Engineer: The binder covers a patch of bacterial dihydrofolate reductase where helices and loops present hydrophobic side chains among arginines and lysines.

The target sequence is MTTSKKPRLTLVAAMAANRTIGIENRLPWRLPEDLKHFKAVTLGKPVVMGRKTWDSIGRPLPGRRNIVVTRQQGWRAEGAEAAHSLDEALALAGDVEEVCLIGGAELYRQAMARADKLCLTEIAQPFDGDAHFPAFAAEDWREAAREAAVGAGGLAYAFVEYLRR

The starting 75-residue minibinder is QSKAEYRAIYRRMLSHLLLLAKERKDPKAVKEAYKTADDFYNSDDDGDAIAKARRMIRSLFPDVSDDEIDAWLNI

Folding the sequences together gives this model.
Amino acid sequence: MTTSKKPRLTLVAAMAANRTIGIENRLPWRLPEDLKHFKAVTLGKPVVMGRKTWDSIGRPLPGRRNIVVTRQQGWRAEGAEAAHSLDEALALAGDVEEVCLIGGAELYRQAMARADKLCLTEIAQPFDGDAHFPAFAAEDWREAAREAAVGAGGLAYAFVEYLRR
Amino acid sequence: QSKAEYRAIYRRMLSHLLLLAKERKDPKAVKEAYKTADDFYNSDDDGDAIAKARRMIRSLFPDVSDDEIDAWLNI
Repeated sequence: MTTSKKPRLTLVAAMAANRTIGIENRLPWRLPEDLKHFKAVTLGKPVVMGRKTWDSIGRPLPGRRNIVVTRQQGWRAEGAEAAHSLDEALALAGDVEEVCLIGGAELYRQAMARADKLCLTEIAQPFDGDAHFPAFAAEDWREAAREAAVGAGGLAYAFVEYLRR
Repeated sequence: QSKAEYRAIYRRMLSHLLLLAKERKDPKAVKEAYKTADDFYNSDDDGDAIAKARRMIRSLFPDVSDDEIDAWLNI
């Protein structure tokens, strides 16, 4: 009861049925509904990302504090706060309700044991890719919400929330 | 537009065009997508980069909605 309150760590990702999250720093699917959902989920919250994810986006995400994790000494970018570890990034986020980790695959792996919530878009078919969301066990994660839909282009998916058991 | 922002729009544009082209199941569409993105990146145009990208995407894929293009370019 005497410890300071810590922000919720939420991992935000879209993944295929085989857990692909990307190929060659691109999305392998066309799902504008997920791009809108990503914005809605993250807006107004600090976002933490790896340097490759930052490069892929190419600019600060508006209306969100952008915290970039890189081992590259001296890395700087306008509109971003630099961190050299996940721990440092979480400390920089400070006293907030929620921090959203938005990729890439290496940061998701590092953060899985610490995450409080997974906010996933589960795409109902496999896609070939070179980056994957880490496997996680149903014994550790309770499905708290699911909203299934079919995109305008015919792609079946669900927005799913998992809470740590 | 900053140099980094312009490159980011180019990358998002190319990613979107390639997905649209693959749905046509026509190898020429993929080549046209690369050419269109290269033309965007290499053109000497001092206008709004997002508006330029939207115009060029719609020129190649006229049935794609502005809402989808905006979602892709403005995350």

Analyst: Binder helices 1 and 4 and the tail meet two target stretches, roughly Arg26 to Lys39 and Asp55 to Arg64. All structures and binding effects here are predictions, not measurements, and may be mistaken. Each mutant is compared with the template, the best design so far.

Engineer: In binder helix 1, Ala8 rests against target Gly58, and Ser15 against target Arg26. Does the A8V, S15Q mutant gain or lose affinity?

Analyst: It loses much of its predicted affinity and has no reliable placement. Both side chains grow, so crowding is plausible, but either could be responsible.

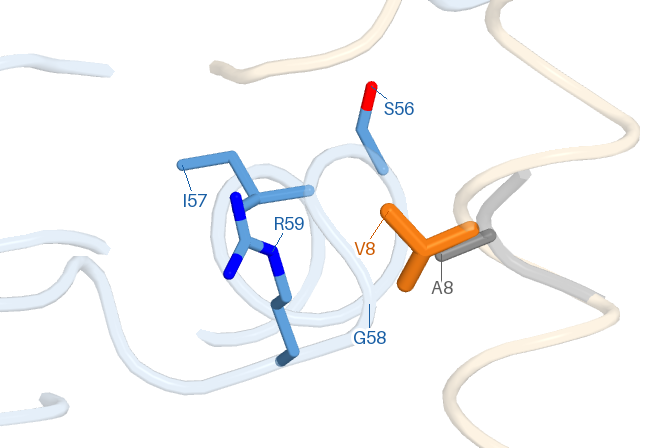
A8V overlaid on the template's pose, with the old side chain gray, the new one orange, and target Ser56 to Arg59 blue. Only one of the repeated predictions is pictured each time, with dashes for its possible hydrogen bonds; the text goes by what most predictions agree on, which may be fewer bonds.

Engineer: Binder Leu20 touches target Arg30, and Asp67 forms a salt bridge with target Lys36. Imagine L20M with D67A. How does affinity compare?

Analyst: It is predicted to be far lower, with no dependable binding mode. Alanine cannot keep the salt bridge, which may contribute, though methionine's effect is not separated.

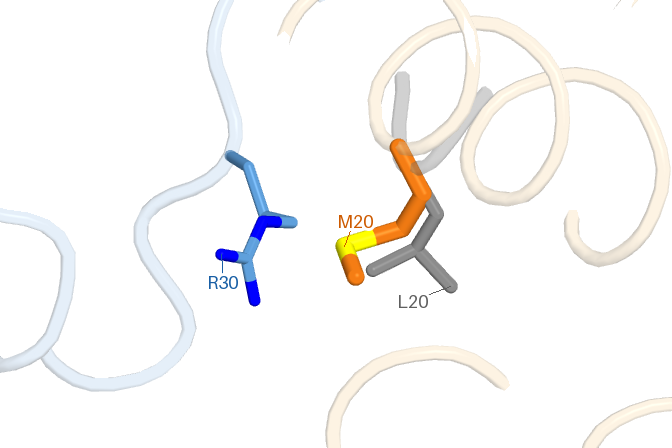
L20M overlaid on the template's pose beside target Arg30.

Engineer: Binder Glu5 lies against target Arg59, and Ala71 against target Lys36. Would E5L with A71D loosen the grip?

Analyst: Yes, the modelled grip loosens greatly, and the docking is uncertain. Aspartate may be costly to bury where alanine fits, even near a lysine.

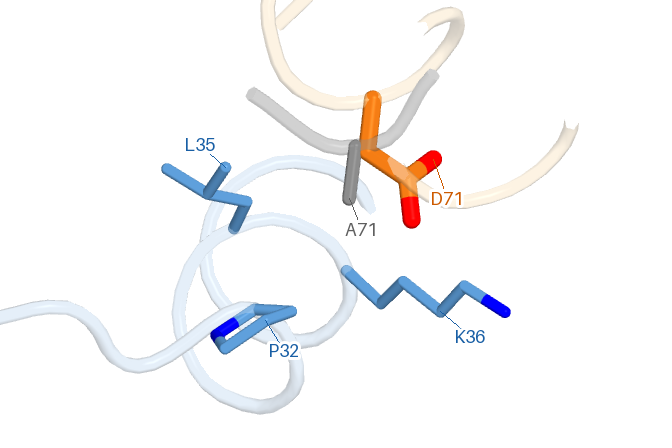
A71D with target Pro32, Leu35 and Lys36.

Engineer: Binder Ala4 grazes target Gly58, and Arg11 hydrogen-bonds to the backbone of target Asp55. How does binding shift, if at all, with A4K and R11V?

Analyst: It shifts sharply downward in the prediction, leaving no trustworthy arrangement. Valine cannot supply that hydrogen bond, and lysine adds positive charge near a basic loop; either might hurt.

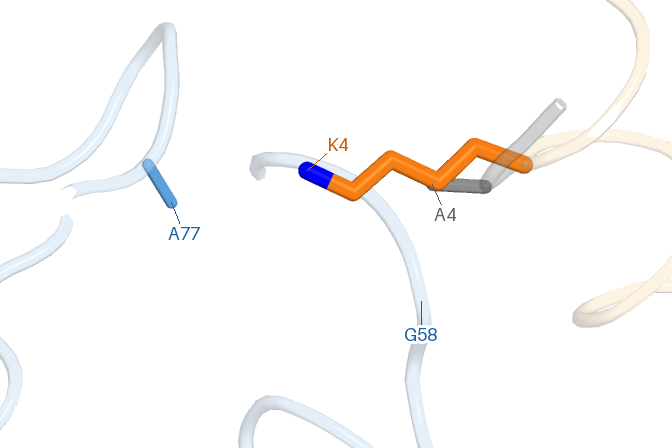
A4K overlaid on the template's pose, with target Gly58 and Ala77.

Engineer: Binder Leu18 has no lasting target contact, while Asp67 pairs with target Lys36. Tell me whether L18M with D67L gains or loses affinity.

Analyst: It loses predicted affinity. Met18 only brushes target Arg26, and Leu67 only brushes Lys36. Binder Ala8 and Ala71 pick up target Arg59 and Pro32 respectively, but that apparently fails to repay the lost salt bridge.

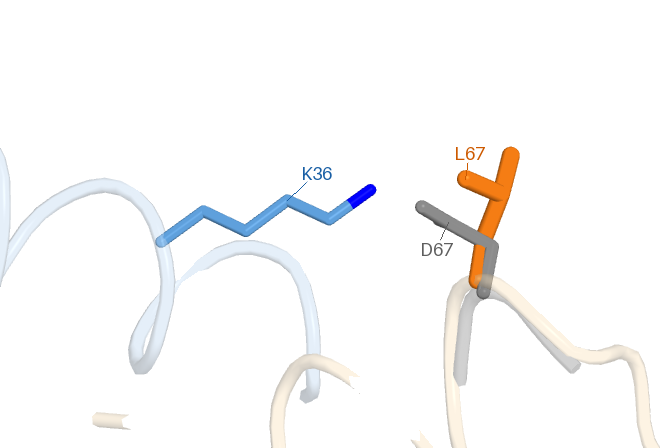
D67L beside target Lys36.

Engineer: Binder Arg12 hydrogen-bonds to the backbone of target Ile57, near the like charge of target Arg59. Binder Leu14 makes no regular contact. How would a version with R12I and L14D compare?

Analyst: Its computed affinity is far lower, with no settled placement. Losing the hydrogen bond may outweigh any relief from repulsion, or aspartate may destabilize helix 1.

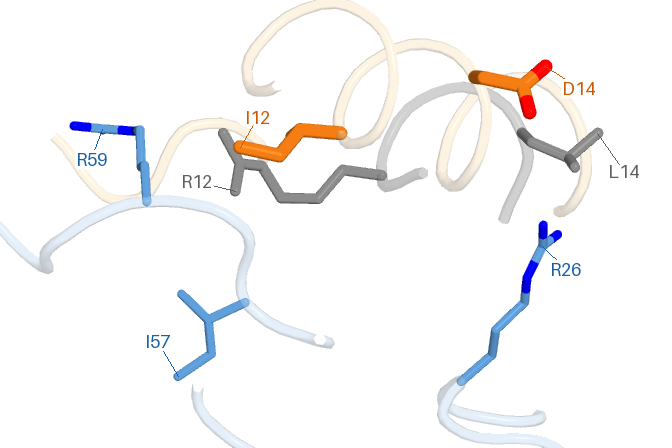
R12I and L14D with target Arg26, Ile57 and Arg59.

Engineer: Binder Glu5 contacts target Arg59, and Ala8 contacts target Gly58. Would the E5Q, A8S mutant lose grip?

Analyst: No, its predicted grip tightens, and it becomes the template. Gln5 keeps no consistent contact, but Ser8 hydrogen-bonds to the backbone of target Ile57 and nestles against Gly58 and Arg59. Binder Ala71 also gains target Pro32. A small hydroxyl seems suited to this exposed backbone, though the two mutations share the credit.

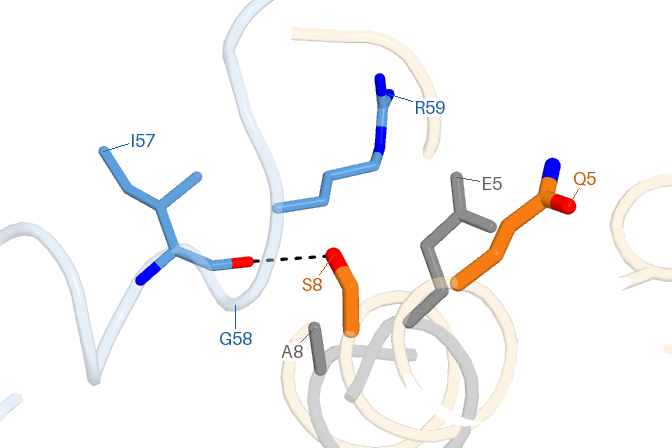
A8S and E5Q with target Ile57, Gly58 and Arg59.

Engineer: Binder Ser15 now skims target Arg26, and Ala71 sits against target Pro32 and Lys36. How does binding shift with S15H and A71L?

Analyst: Predicted binding falls steeply. His15 leans on Arg26, and Leu71 meets target Leu35 and Lys36, but the binder moves and loses contacts, including its Asp67 salt bridge. The larger leucine may be wedging helix 4 out of position.

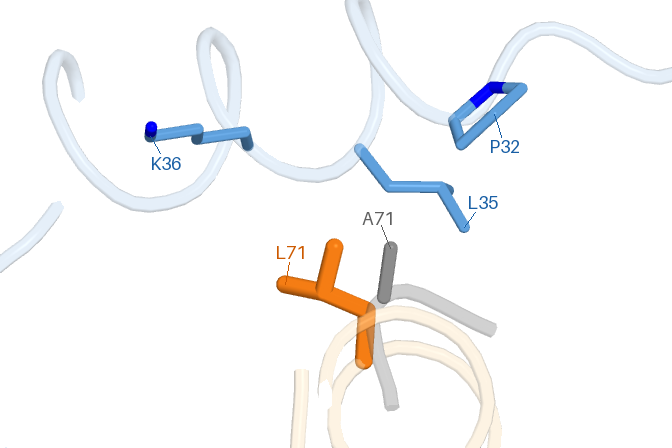
A71L with target Pro32, Leu35 and Lys36.

Engineer: Binder Tyr41, in helix 2, has no stable target contact. Binder Glu68 touches target Pro32 and Arg30, forming a salt bridge with the latter. Does Y41D with E68D gain or lose affinity?

Analyst: It is predicted to lose heavily, and no convincing complex emerges. The shorter Asp68 may reach Arg30 poorly, or removing the tyrosine may disturb the binder's fold.

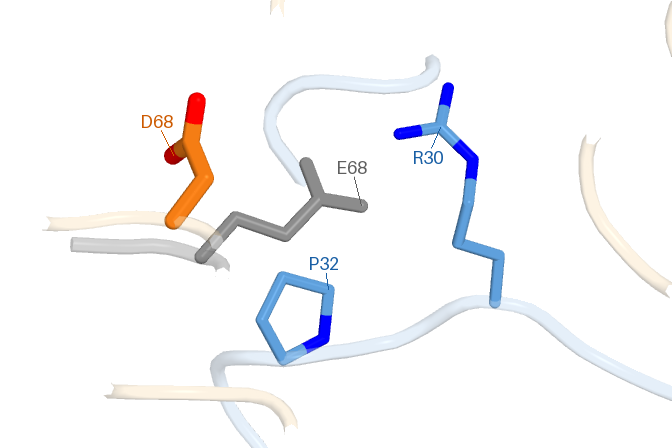
E68D overlaid on the template's pose, with target Arg30 and Pro32.

Engineer: Binder Trp72 lies against target Arg30 and Leu35. The terminal Ile75 touches target Leu35 and Leu61, and its backbone hydrogen-bonds to target Arg64. Imagine W72Y with I75F. How does affinity compare?

Analyst: Predicted affinity is higher, and both mutations join the template. Tyr72 hydrogen-bonds to the backbone of target Leu31 and contacts Pro32 and Leu35. Phe75 keeps isoleucine's contacts and adds target Phe38 and Ile57, probably filling that hydrophobic hollow better. Elsewhere, binder Ser8 moves its hydrogen bond to the backbone of target Gly58, and binder Arg12 settles against target Arg59.

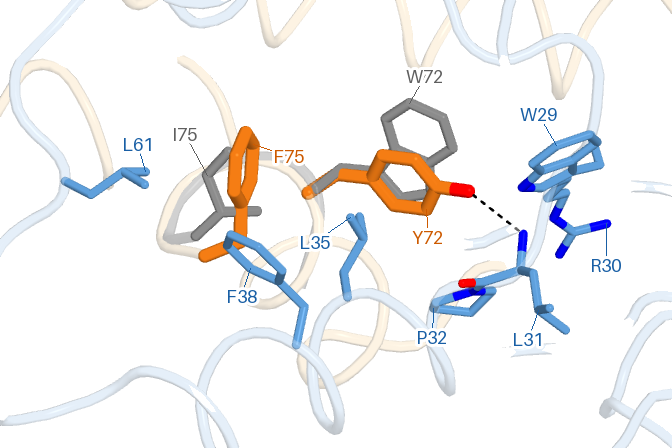
I75F and W72Y with target residues including Leu31, Pro32, Leu35, Phe38 and Leu61.

Engineer: Binder Glu68 pairs with target Arg30, Ala71 touches target Lys36, and both meet target Pro32. Would E68D with A71L loosen the grip?

Analyst: Yes, severely in the prediction, with no reliable docking. Both mutations appear in earlier losses, which suggests that reach at 68 and smallness at 71 matter, without isolating either.

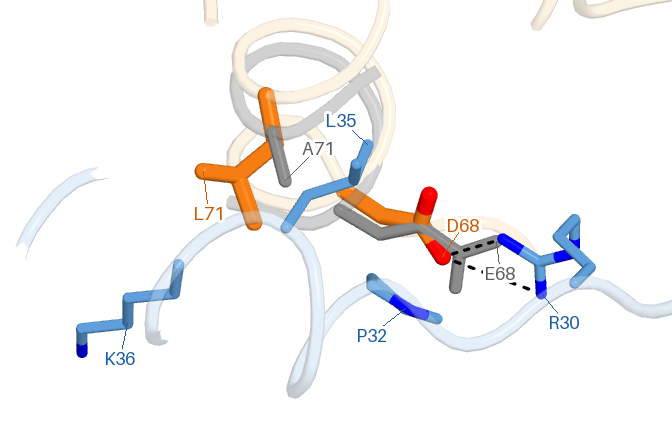
A71L and E68D with target Arg30, Pro32, Leu35 and Lys36.

Engineer: Binder Arg12 rests against target Arg59, and Ala71 against target Pro32 and Lys36. Can you tell me how binding shifts with R12Q and A71N?

Analyst: Computed binding shifts downward. Gln12 hydrogen-bonds to the backbone of target Ser56, while Asn71 keeps Lys36 but loses Pro32. Binder Asp67 also loses its salt bridge, so losses along helix 4 may outweigh the new bonding from helix 1.

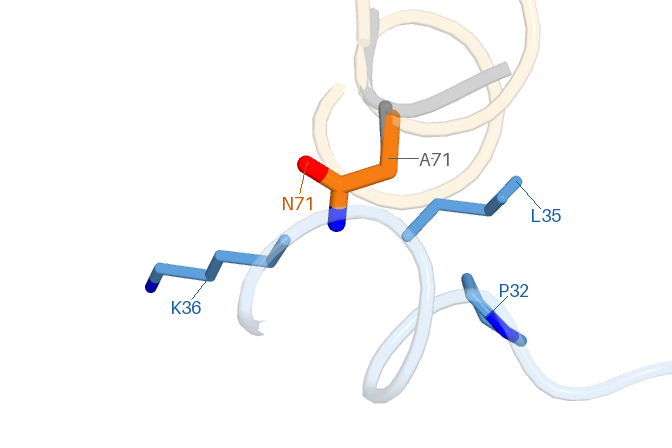
A71N with target Pro32, Leu35 and Lys36.

Engineer: Binder Leu19 contacts target Trp29 and Arg30. Binder Tyr72 bonds to the backbone of target Leu31 and touches Pro32 and Leu35. Does L19W with Y72W gain or lose affinity?

Analyst: It loses a great deal of predicted affinity. Trp19 finds no new partners, and Trp72 keeps Leu35 without Pro32 or the hydrogen bond. That hints at a role for the tyrosine hydroxyl, but earlier templates accommodate Trp72, so bulk at 19 may also matter.

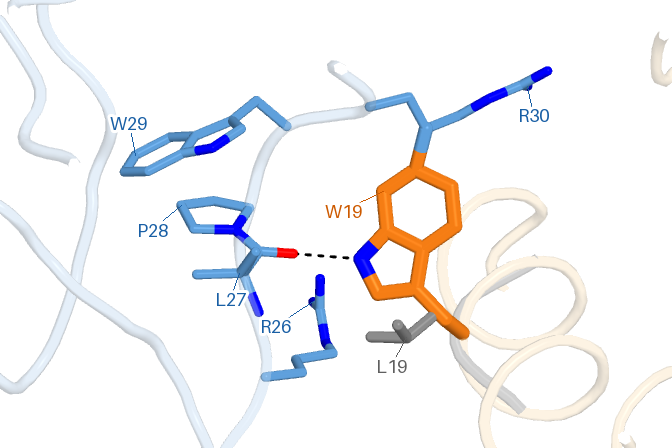
L19W with target Arg26 to Arg30, the template overlaid on the mutant's pose.

Engineer: Binder Asp67 lies against target Lys36 in a salt bridge, and the backbone of binder Leu73 hydrogen-bonds to target Arg59. How would a version with D67W and L73K compare?

Analyst: Its expected affinity is far lower, and its placement is unresolved. Tryptophan removes the charge pairing, a likely cost. Lysine could still make a backbone bond, but may upset the binder's own packing.

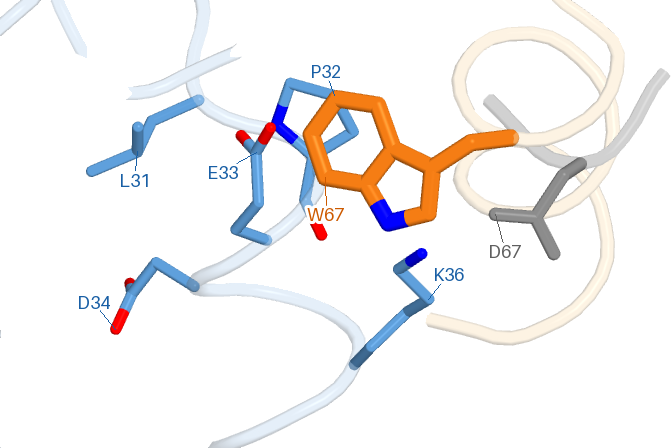
D67W overlaid on the template's pose, with target Leu31 to Asp34 and Lys36.

Engineer: Binder Leu20 touches target Arg30, and Asn74, in the binder's tail, bonds through its backbone to target Lys39. Would L20Y with N74M lose grip?

Analyst: Yes, the modelled grip loosens. Tyr20 still touches Arg30 and Met74 keeps the backbone bond, so the contacts do not explain the loss.

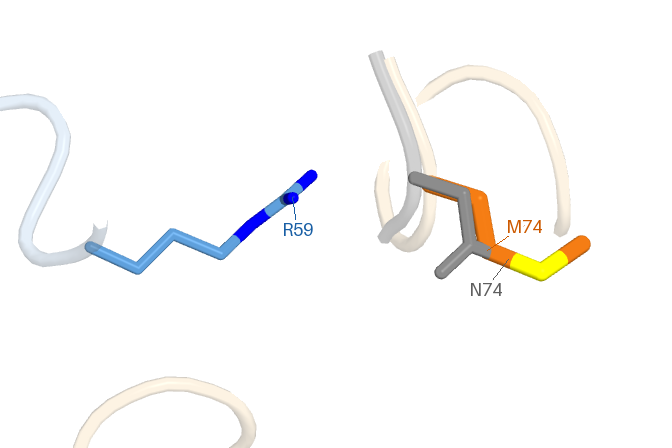
N74M with target Arg59.

Engineer: Binder Arg12 sits against the like-charged target Arg59, while Glu68 pairs with target Arg30 and touches Pro32. How does binding shift with R12E and E68D?

Analyst: It shifts far downward in the prediction, with no credible binding mode. Glutamate might be expected to attract Arg59, but the shortened acid at 68 could mask any benefit, or the charge reversal could itself hurt.

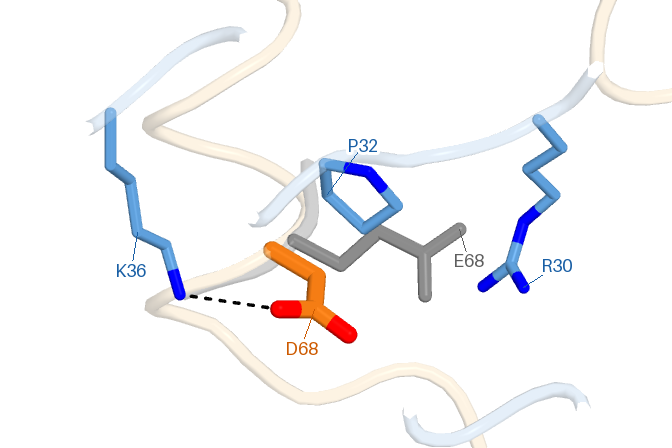
E68D with target Arg30, Pro32 and Lys36.

Engineer: Binder Ser8 bonds to the backbone of target Gly58, and Ala71 fits against target Pro32 and Lys36. Does S8Y with A71W gain or lose affinity?

Analyst: Predicted affinity drops sharply. Tyr8 only grazes target Asp55 and Ser56, while Trp71 reaches target Leu35 and Phe38. The binder shifts, its Tyr72 meeting target Leu27 and Trp29 and its Arg12 leaving target Arg59. The large rings probably cannot fit the template's pose.

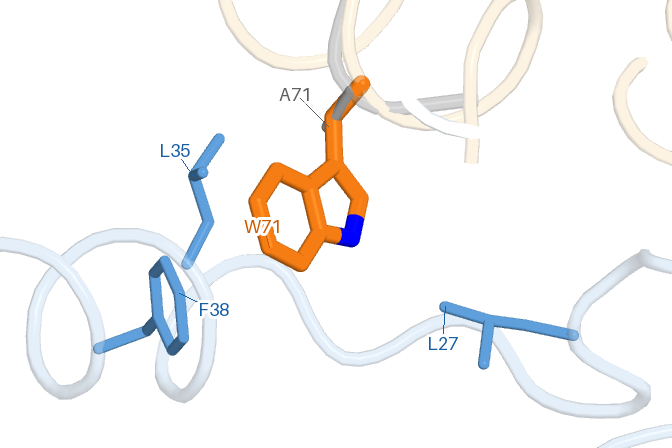
A71W with target Leu27, Leu35 and Phe38, the template overlaid on the mutant's pose.

Engineer: Binder Arg12 contacts target Arg59. Binder Phe75 sits among target Leu35, Phe38, Ile57 and Leu61, its backbone bonded to Arg64. Imagine R12D with F75V. How does affinity compare?

Analyst: It is computed to be far lower, with no dependable complex. Valine probably underfills the hollow, and aspartate may weaken helix 1.

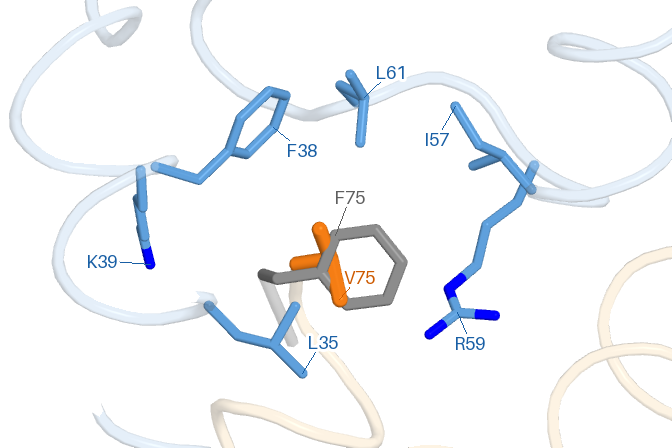
F75V with target residues including Leu35, Phe38, Ile57 and Leu61.

Engineer: Which design is best overall?

Analyst: The template carrying E5Q, A8S, W72Y and I75F. It is predicted to bind far better than the starting design, and its interface is modelled with confidence.

Its sequence is QSKAQYRSIYRRMLSHLLLLAKERKDPKAVKEAYKTADDFYNSDDDGDAIAKARRMIRSLFPDVSDDEIDAYLNF

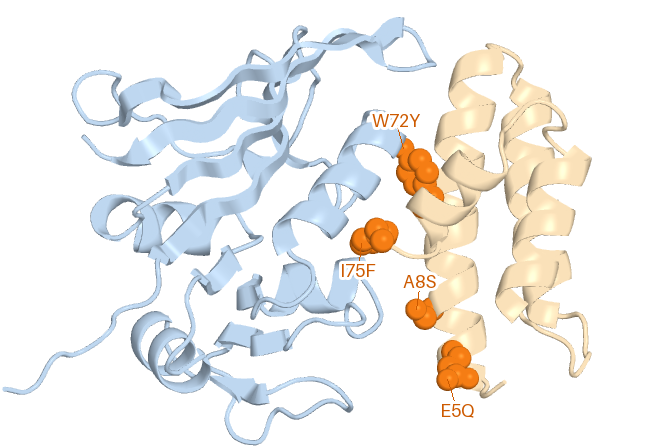
The whole final complex, with the target pale blue, the binder pale orange, and side chains that differ from the start as orange spheres.

Engineer: What does this target want from a binder?

Analyst: The predictions favor aromatic side chains at the binder's end: Phe75 among target Leu35, Phe38, Ile57 and Leu61, and Tyr72 bonding to the backbone of target Leu31. Around them, they favor acids facing positive charges, with binder Glu23 and Glu68 at target Arg30 and binder Asp67 at target Lys36. Binder Leu19 and Leu20 cover the target's Trp29 and Arg30 stretch, while the backbone of binder residues 73 to 75 bonds to target Arg59, Lys39 and Arg64.

Where the chains come close, they favor small binder residues: serine at 8 and alanine at 71. They argue against adding bulk there, removing the charge at 67, shortening Glu68 or shrinking Phe75. Every mutant replacing binder Arg12 also fares worse, despite its like-charged neighbor. Because the mutations come in pairs, each preference for a single position remains an inference.